Q: The target is a bacterial SnoaL-like domain protein: MTPDDFMRRYEAATNAHDLAGTLELIAEDAVYLFSDRTSHIGKPAIKNALAANFASIRNETYAISGLRWLAASEAVAVCIYEFRWSGEINGEAASGSGRGTSVLRRDDGHWLVAHEHLSSGGLE

The starting minibinder is: EEFNELSEELLEERKEEAIEILRERGYGEEAEEIASLVIEKYKNEGIFPRYGVDKESIRSILEKMVDEVLEELEEDEEDED

In silico complex, binder last:
Amino acid sequence: MTPDDFMRRYEAATNAHDLAGTLELIAEDAVYLFSDRTSHIGKPAIKNALAANFASIRNETYAISGLRWLAASEAVAVCIYEFRWSGEINGEAASGSGRGTSVLRRDDGHWLVAHEHLSSGGLE
Amino acid sequence: EEFNELSEELLEERKEEAIEILRERGYGEEAEEIASLVIEKYKNEGIFPRYGVDKESIRSILEKMVDEVLEELEEDEEDED
Repeated sequence: MTPDDFMRRYEAATNAHDLAGTLELIAEDAVYLFSDRTSHIGKPAIKNALAANFASIRNETYAISGLRWLAASEAVAVCIYEFRWSGEINGEAASGSGRGTSVLRRDDGHWLVAHEHLSSGGLE
Repeated sequence: EEFNELSEELLEERKEEAIEILRERGYGEEAEEIASLVIEKYKNEGIFPRYGVDKESIRSILEKMVDEVLEELEEDEEDED
């Protein structure tokens, strides 16, 4: 599995609201910084945040675009991208977009997300 | 740790947005107290989109929560003499 294939798998798990599948792709010591200015350190905290997001967004369509690799080795890969989602929150149509940085680390032969940093705005 | 300060800052921004909604609806000095109830509802209902939410969507969500809080307050007022 290449880092590019990994990011597509991550996108698909998010799009499907597959919490268990998404968590399998995340390192135990990962750090997530979300666009709402919250931080989640460690997989248990990230699980709670993802579960809350999946529960609150109905009929979500999520997509990553503009994926660009800044560094890649057999052990570490770093990318930036744009993202966009649409769906429903509390019965109201909602959408959002932003940009992300993901740091992937290969642990025991598996690519895992070690860090995800999301913010508003595009990559232009 | 130290990262949690940013989430409280965001909640203050959402409170200011709720106050603006209430003032547009004619609420004056009670707008801040009602907005505090709206923010408690926002926190308790777990609306934490990890991807960011556009401003129009945030406004729509907050307007619905304002409506819900106002309905709850009207129900409480009906129990008073």

Where do they meet?

A: The binder's first helix lies against target Asp36 and Arg37. A long binder loop reaches target Phe34, Asn53, Trp85 and Ile89, and the third helix follows target residues 89 to 95. These structures and every change in binding are predictions, not measurements.

Q: The first step is S60R. Binder Ser60 hydrogen-bonds to target Glu92. What happens?

A: Predicted affinity rises, making this the running best. Arg60 hydrogen-bonds to the backbone of target Ala93, probably helped by its longer reach, and binder Arg50 gains a backbone bond with target Asp36.

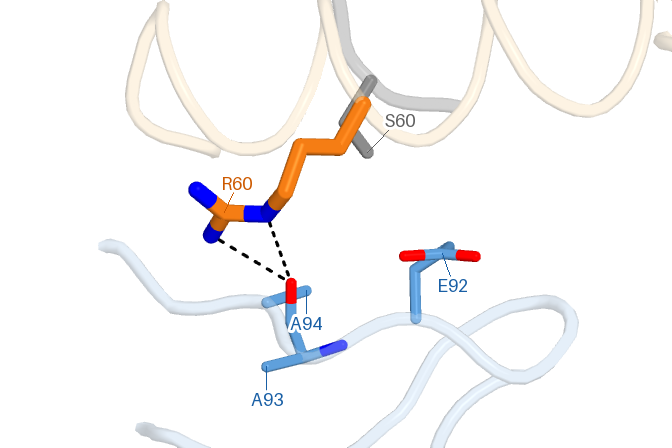
S60R near target Glu92, Ala93 and Ala94, with the old side chain gray, the new one orange and target residues blue. Here and below, any dashes link polar atoms that lie close in one sampled model; the description keeps to bonds found in a majority of the models.

Q: What about adding L10I, E45D, S57A and M65K? Leu10 contacts target Asp36, Ser57 meets target Ala94 and hydrogen-bonds to Ser95, and the other two graze target Asn90.

A: The variant is predicted to bind far worse and is dropped. It has no reliable pose. Losing the serine hydroxyl may matter, but that change isn't isolated.

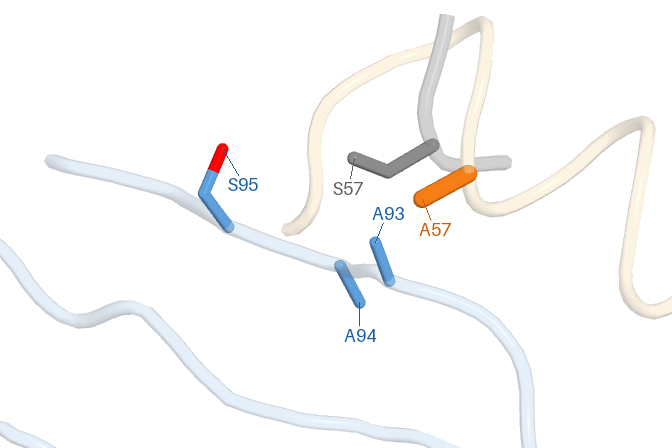
S57A beside target Ala93, Ala94 and Ser95.

Q: And S7N, L10T, Y51I and I61V? Ser7 skims target residues 36 to 38, Leu10 meets target Asp36, and Ile61 target Ile89. Tyr51 hydrogen-bonds to target Asn53 amid Ile57, Tyr62, Phe83, Trp85 and Leu118.

A: Together they are expected to enhance affinity, and all are kept. Asn7 rests on target Arg37, while Thr10 hydrogen-bonds to that arginine and the Asp36 backbone, suggesting this patch suits small polar groups. Ile51 retains target Ile57 and Trp85, and Val61 retains Ile89. The credit can't be divided.

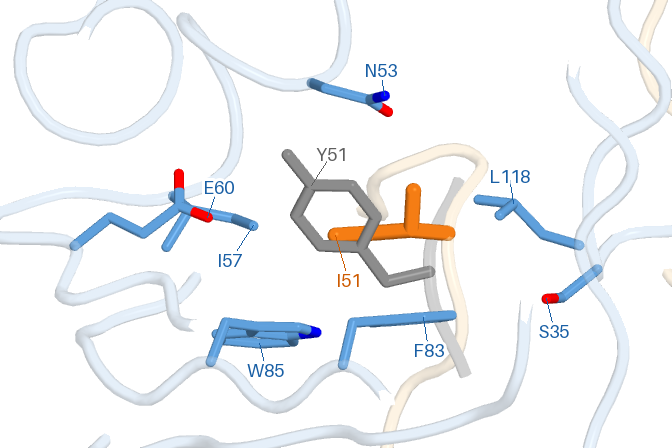
Y51I among target Asn53, Ile57, Phe83, Trp85 and Leu118.

Q: How do E5Y, P49G, R60I and K64H fare? Glu5 brushes target Thr38, and Pro49 nestles among target Asn53, Ser56, Ile57 and Ile89. Arg60 and Lys64 lean on target Glu92 and hydrogen-bond to nearby backbone.

A: Predicted affinity falls sharply, so the running best stands. No dependable pose emerges. Glycine may loosen the loop, and the shorter helix side chains may miss their partners.

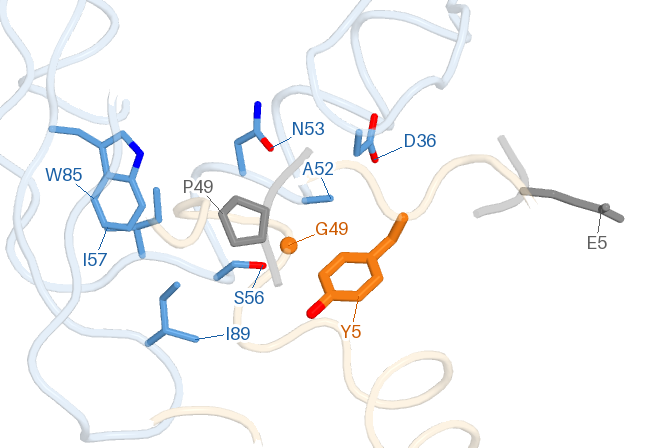
P49G and E5Y laid onto the earlier pose, with target Asp36, Asn53, Ser56 and Ile89.

Q: What of E2N, L6Y, R50K and E74A? Neither glutamate has a steady contact, and Leu6 grazes target Thr38. Arg50 lies against target Phe34, Asp36 and Asn53, forming a salt bridge with the aspartate.

A: This design outperforms the running best in silico and takes its place. Lys50 keeps the bridge, adding contacts with target His40 and Ala49 and a backbone bond with Ser35. Tyr6 only brushes target Asp36, and binder Ile47 loses a backbone bond to target Ser56. The slimmer lysine may fit better, though the other replacements could contribute.

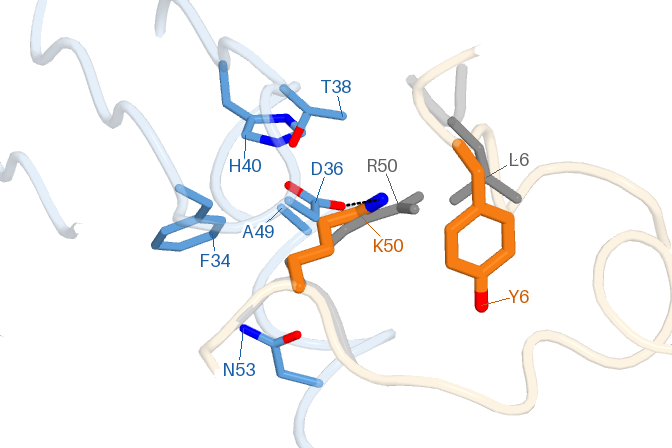
R50K and L6Y with target Phe34, Asp36, Thr38, His40 and Ala49.

Q: Next come E13D, G46P, F48L and I51T. Glu13 pairs with target Arg37, Gly46's backbone bonds to target Ser56, Phe48 skims target Ser56 and Ile89, and Ile51 contacts target Ile57 and Trp85.

A: That set is predicted to bind worse and isn't kept. Asp13 preserves the salt bridge, but Pro46 loses the backbone bond, and Thr51 shifts to target Phe83 and Leu118. Binder Val53 leaves target Ile89. A reshaped, less hydrophobic loop could be responsible.

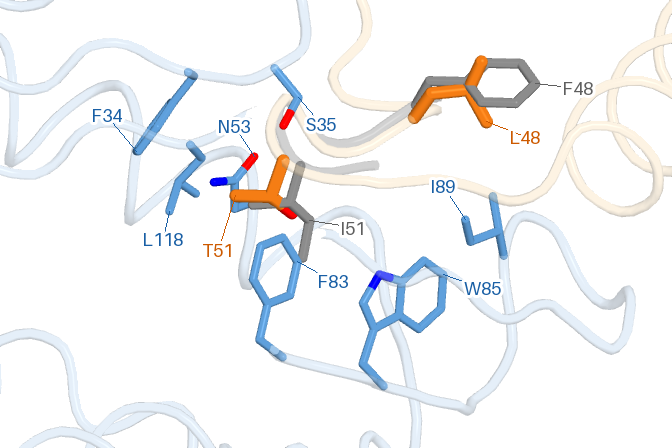
I51T and F48L with target Phe83, Trp85, Ile89 and Leu118.

Q: And F48I alone, given Phe48's light contact with target Ser56 and Ile89?

A: Predicted affinity falls steeply, so Phe48 stays. Ile48 grazes only target Ser56, while binder Ile51 loses target Ile57 and binder Val53 loses target Ile89. Phenylalanine may support a loop shape that isoleucine, branched close to the backbone, disturbs.

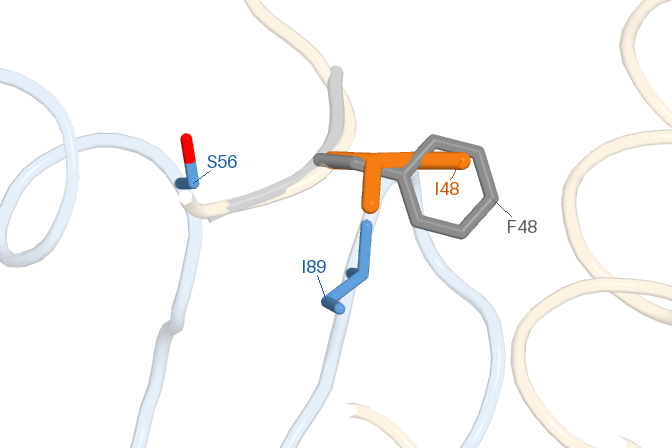
F48I near target Ser56 and Ile89.

Q: What follows from F3L, T10W, F48W and K64R? Phe3 contacts target Asn48, Thr10 bonds to target Asp36 and Arg37, and Phe48 touches lightly as before. Lys64 bonds to target Asn90 and rests on Glu92.

A: They are expected to reduce affinity greatly and are discarded. Arg64 gains a salt bridge with target Glu92 and Leu3 finds target Thr38, but neither tryptophan holds a contact. Binder Glu13 loses its bridge to target Arg37, perhaps because added bulk displaces the first helix.

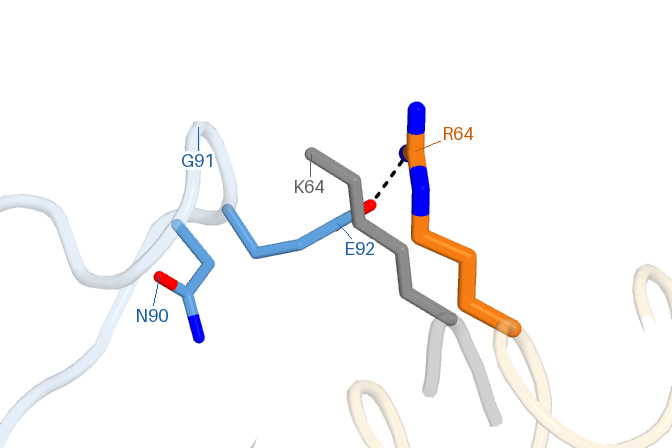
K64R beside target Asn90, Gly91 and Glu92.

Q: How about F3V, F48Y, R60Q and M65Q? Phe3 meets target Asn48, Arg60 holds target Glu92 and Ala93, and Phe48 and Met65 make only glancing contacts.

A: The variant underperforms badly in silico and is set aside. Val3 still meets target Asn48, but Gln60 loses the hydrogen bond and Gln65 has no steady partner. Tyr48 skims target Asn53 and Ser56, which lose contacts with binder Pro49 and Gly46. Both loop and helix may be less well seated.

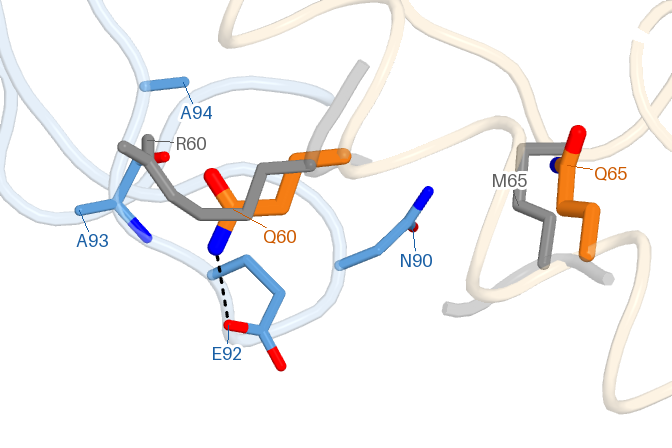
R60Q and M65Q with target Asn90, Glu92 and Ala93.

Q: Then N4Y, Y6Q, R60Y and V61R? Asn4 and Tyr6 brush target Ala52 and Asp36, respectively. Arg60 bonds to target Ala93, and Val61 sits on target Ile89.

A: Binding is predicted to be far worse, and none carries forward. The pose is uncertain, but a long, charged arginine plausibly suits the hydrophobic Ile89 contact poorly.

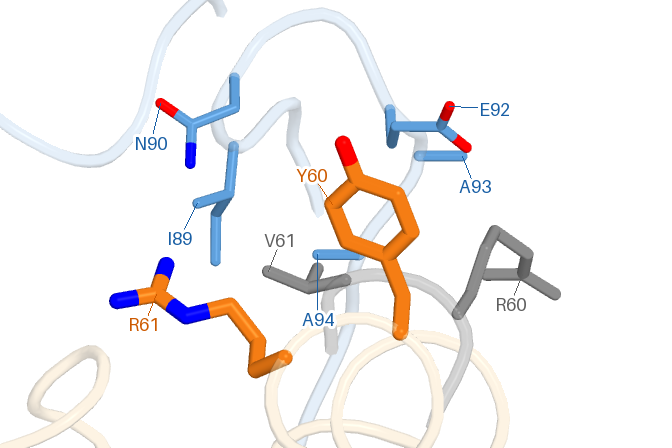
R60Y and V61R near target Ile89, Glu92 and Ala93.

Q: What do E13W, I47H, P49I and K64Y do? Glu13 pairs with target Arg37, Ile47 and Lys64 contact target Asn90, and Pro49 sits among target Asn53, Ser56, Ile57 and Ile89.

A: Predicted affinity falls a long way, leaving the running best unchanged. No trustworthy pose shows why, though removing both a salt bridge and proline's rigidity could be costly.

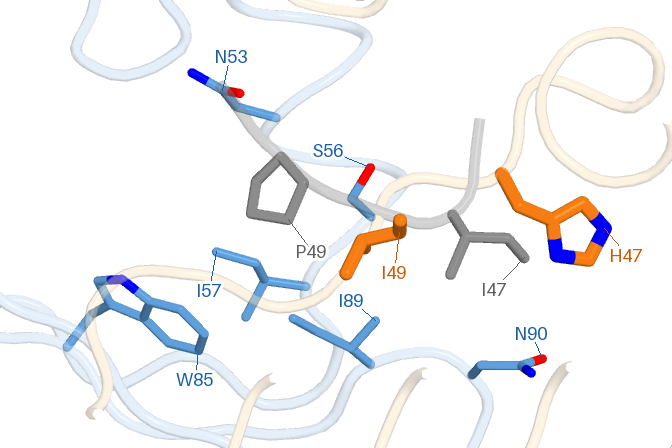
P49I and I47H laid onto the earlier pose, near target Asn53, Ser56, Ile89 and Asn90.

Q: And T10W, G46L, F48H and V53Y? Thr10 bonds to target Asp36 and Arg37, and Gly46 to target Ser56, which Phe48 grazes. Val53 lies against target Trp85 and Ile89.

A: This combination is predicted to bind much worse and is rejected. Its placement is unresolved. Larger side chains at binder positions 10, 46 and 53 may crowd the interface.

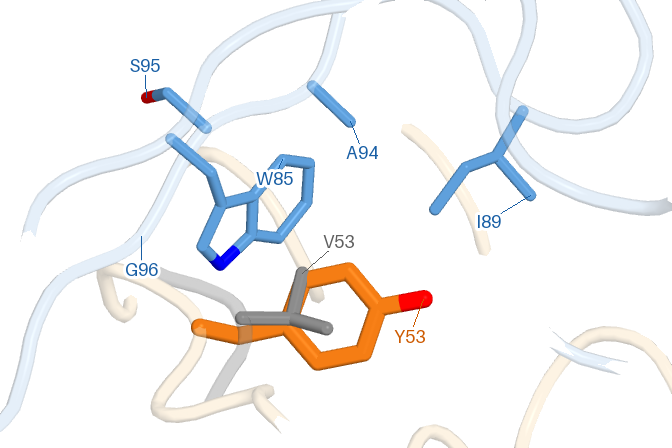
V53Y beside target Trp85, Ile89 and Ser95.

Q: What about E9S, T10I, G52L and E68R? Glu9 forms a salt bridge with target Arg37. Thr10 hydrogen-bonds to target Asp36 and Arg37, Gly52 to target Trp85, and Glu68 to target Asn90.

A: They are expected to reduce affinity substantially, so none stays. Ser9 hydrogen-bonds to target Arg37 without the charge pairing, Ile10 offers only packing, and Arg68 loses contact. Leu52 keeps its backbone bond and adds target Ser35, Ser97 and Ser120, but binder Lys50 loses its backbone bonds to target Ser35 and Asp36. The new packing apparently cannot offset the lost polar contacts.

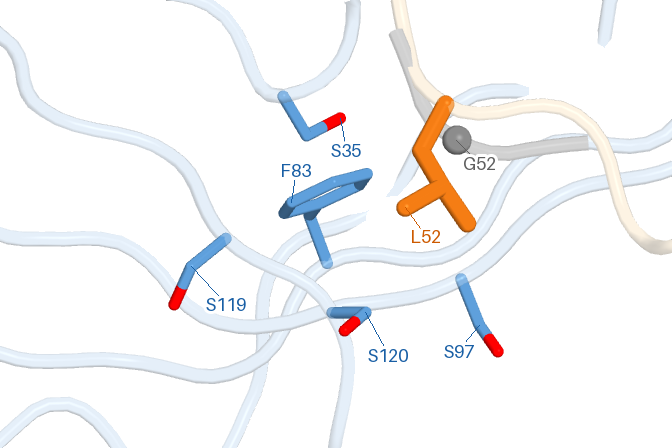
G52L among target Ser35, Phe83, Ser97 and Ser120.

Q: Suppose the replacements are T10L, E13I, S57D and M65I. Thr10 and Glu13 engage target Arg37, Ser57 meets target Ala94 and the Ser95 backbone, and Met65 skims target Asn90.

A: In silico, the design greatly underperforms the running best, which remains. There is no credible pose to inspect, but leucine and isoleucine side chains cannot supply the arginine's former polar bonds.

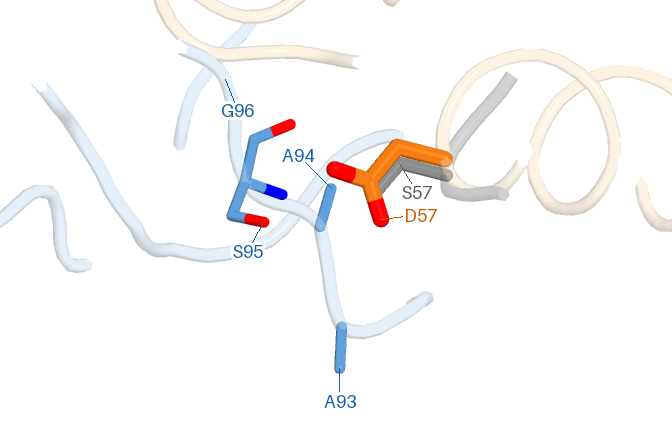
S57D laid onto the earlier pose, beside target Ala94, Ser95 and Gly96.

Q: How do N7R, E9Q, K50R and S57N compare? Asn7 and Glu9 contact target Arg37, Lys50 grips the patch around target Asp36, and Ser57 bonds to target Ser95.

A: Predicted affinity falls heavily, and they are dropped. The pose is unreliable, though extra positive charge near target Arg37 may be unfavorable. Arg50 appears in earlier running bests, so it seems unlikely to explain this alone.

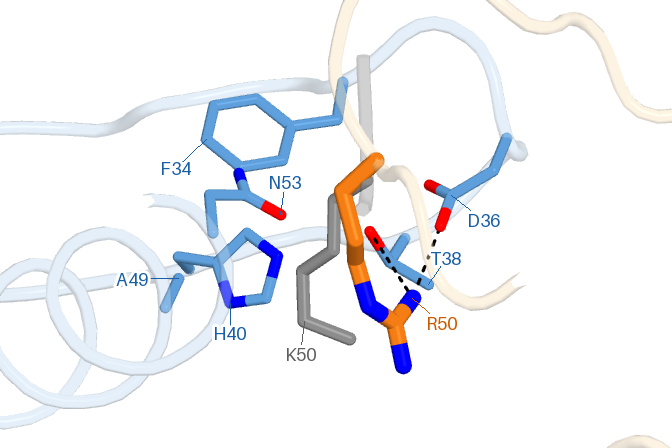
K50R with target Phe34, Asp36, His40 and Asn53.

Q: And N7W, I47L, V53T and S57L? Asn7 touches target Arg37, Ile47 target Asn90, Val53 target Trp85 and Ile89, and Ser57 target Ala94 and Ser95.

A: The variant is predicted to bind far worse and isn't adopted. No clear pose emerges. Threonine may be too polar for its hydrophobic neighbors, or leucine too bulky for the serine's place.

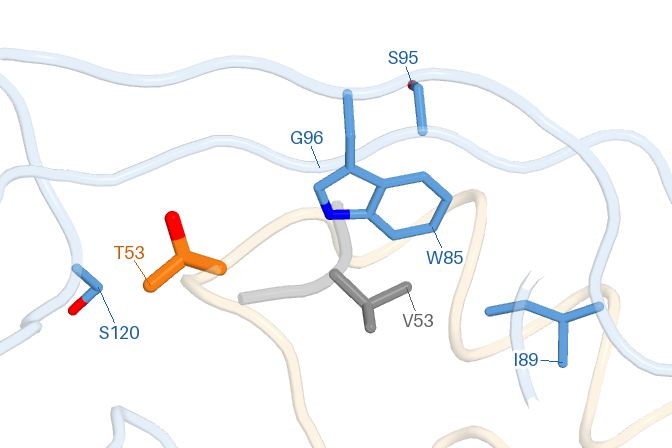
V53T laid onto the earlier pose, near target Trp85, Ile89 and Ser95.

Q: Which design is best overall?

A: The one from the fifth step, carrying E2N, L6Y, S7N, L10T, R50K, Y51I, S60R, I61V and E74A. It is predicted to bind far better than the start, with a confidently modelled interface: ENFNEYNEETLEERKEEAIEILRERGYGEEAEEIASLVIEKYKNEGIFPKIGVDKESIRRVLEKMVDEVLEELAEDEEDED

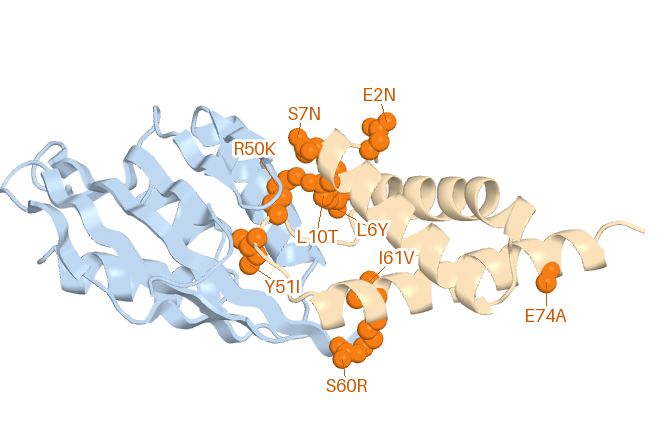
The final complex, with the target pale blue, the binder pale orange and side chains that differ from the start as orange spheres.

Q: What does this target want from a binder?

A: The predictions favor polar partners around target Asp36 and Arg37: acidic residues at binder positions 9 and 13, threonine at 10 and lysine at 50. They favor compact hydrophobic side chains at binder positions 49, 51, 53 and 61 against target Ile57, Trp85 and Ile89. Along target residues 90 to 95, hydrogen bonds come from the binder's short Asp54 and Ser57 and long Arg60, Lys64 and Glu68.

They disfavor bulk at binder Gly46 and Gly52, hydrophobic replacements for those polar contacts, and replacing Phe48, despite its slight contact. Only S60R and F48I are assessed alone, so the other preferences are inferences from grouped replacements and modelled contacts.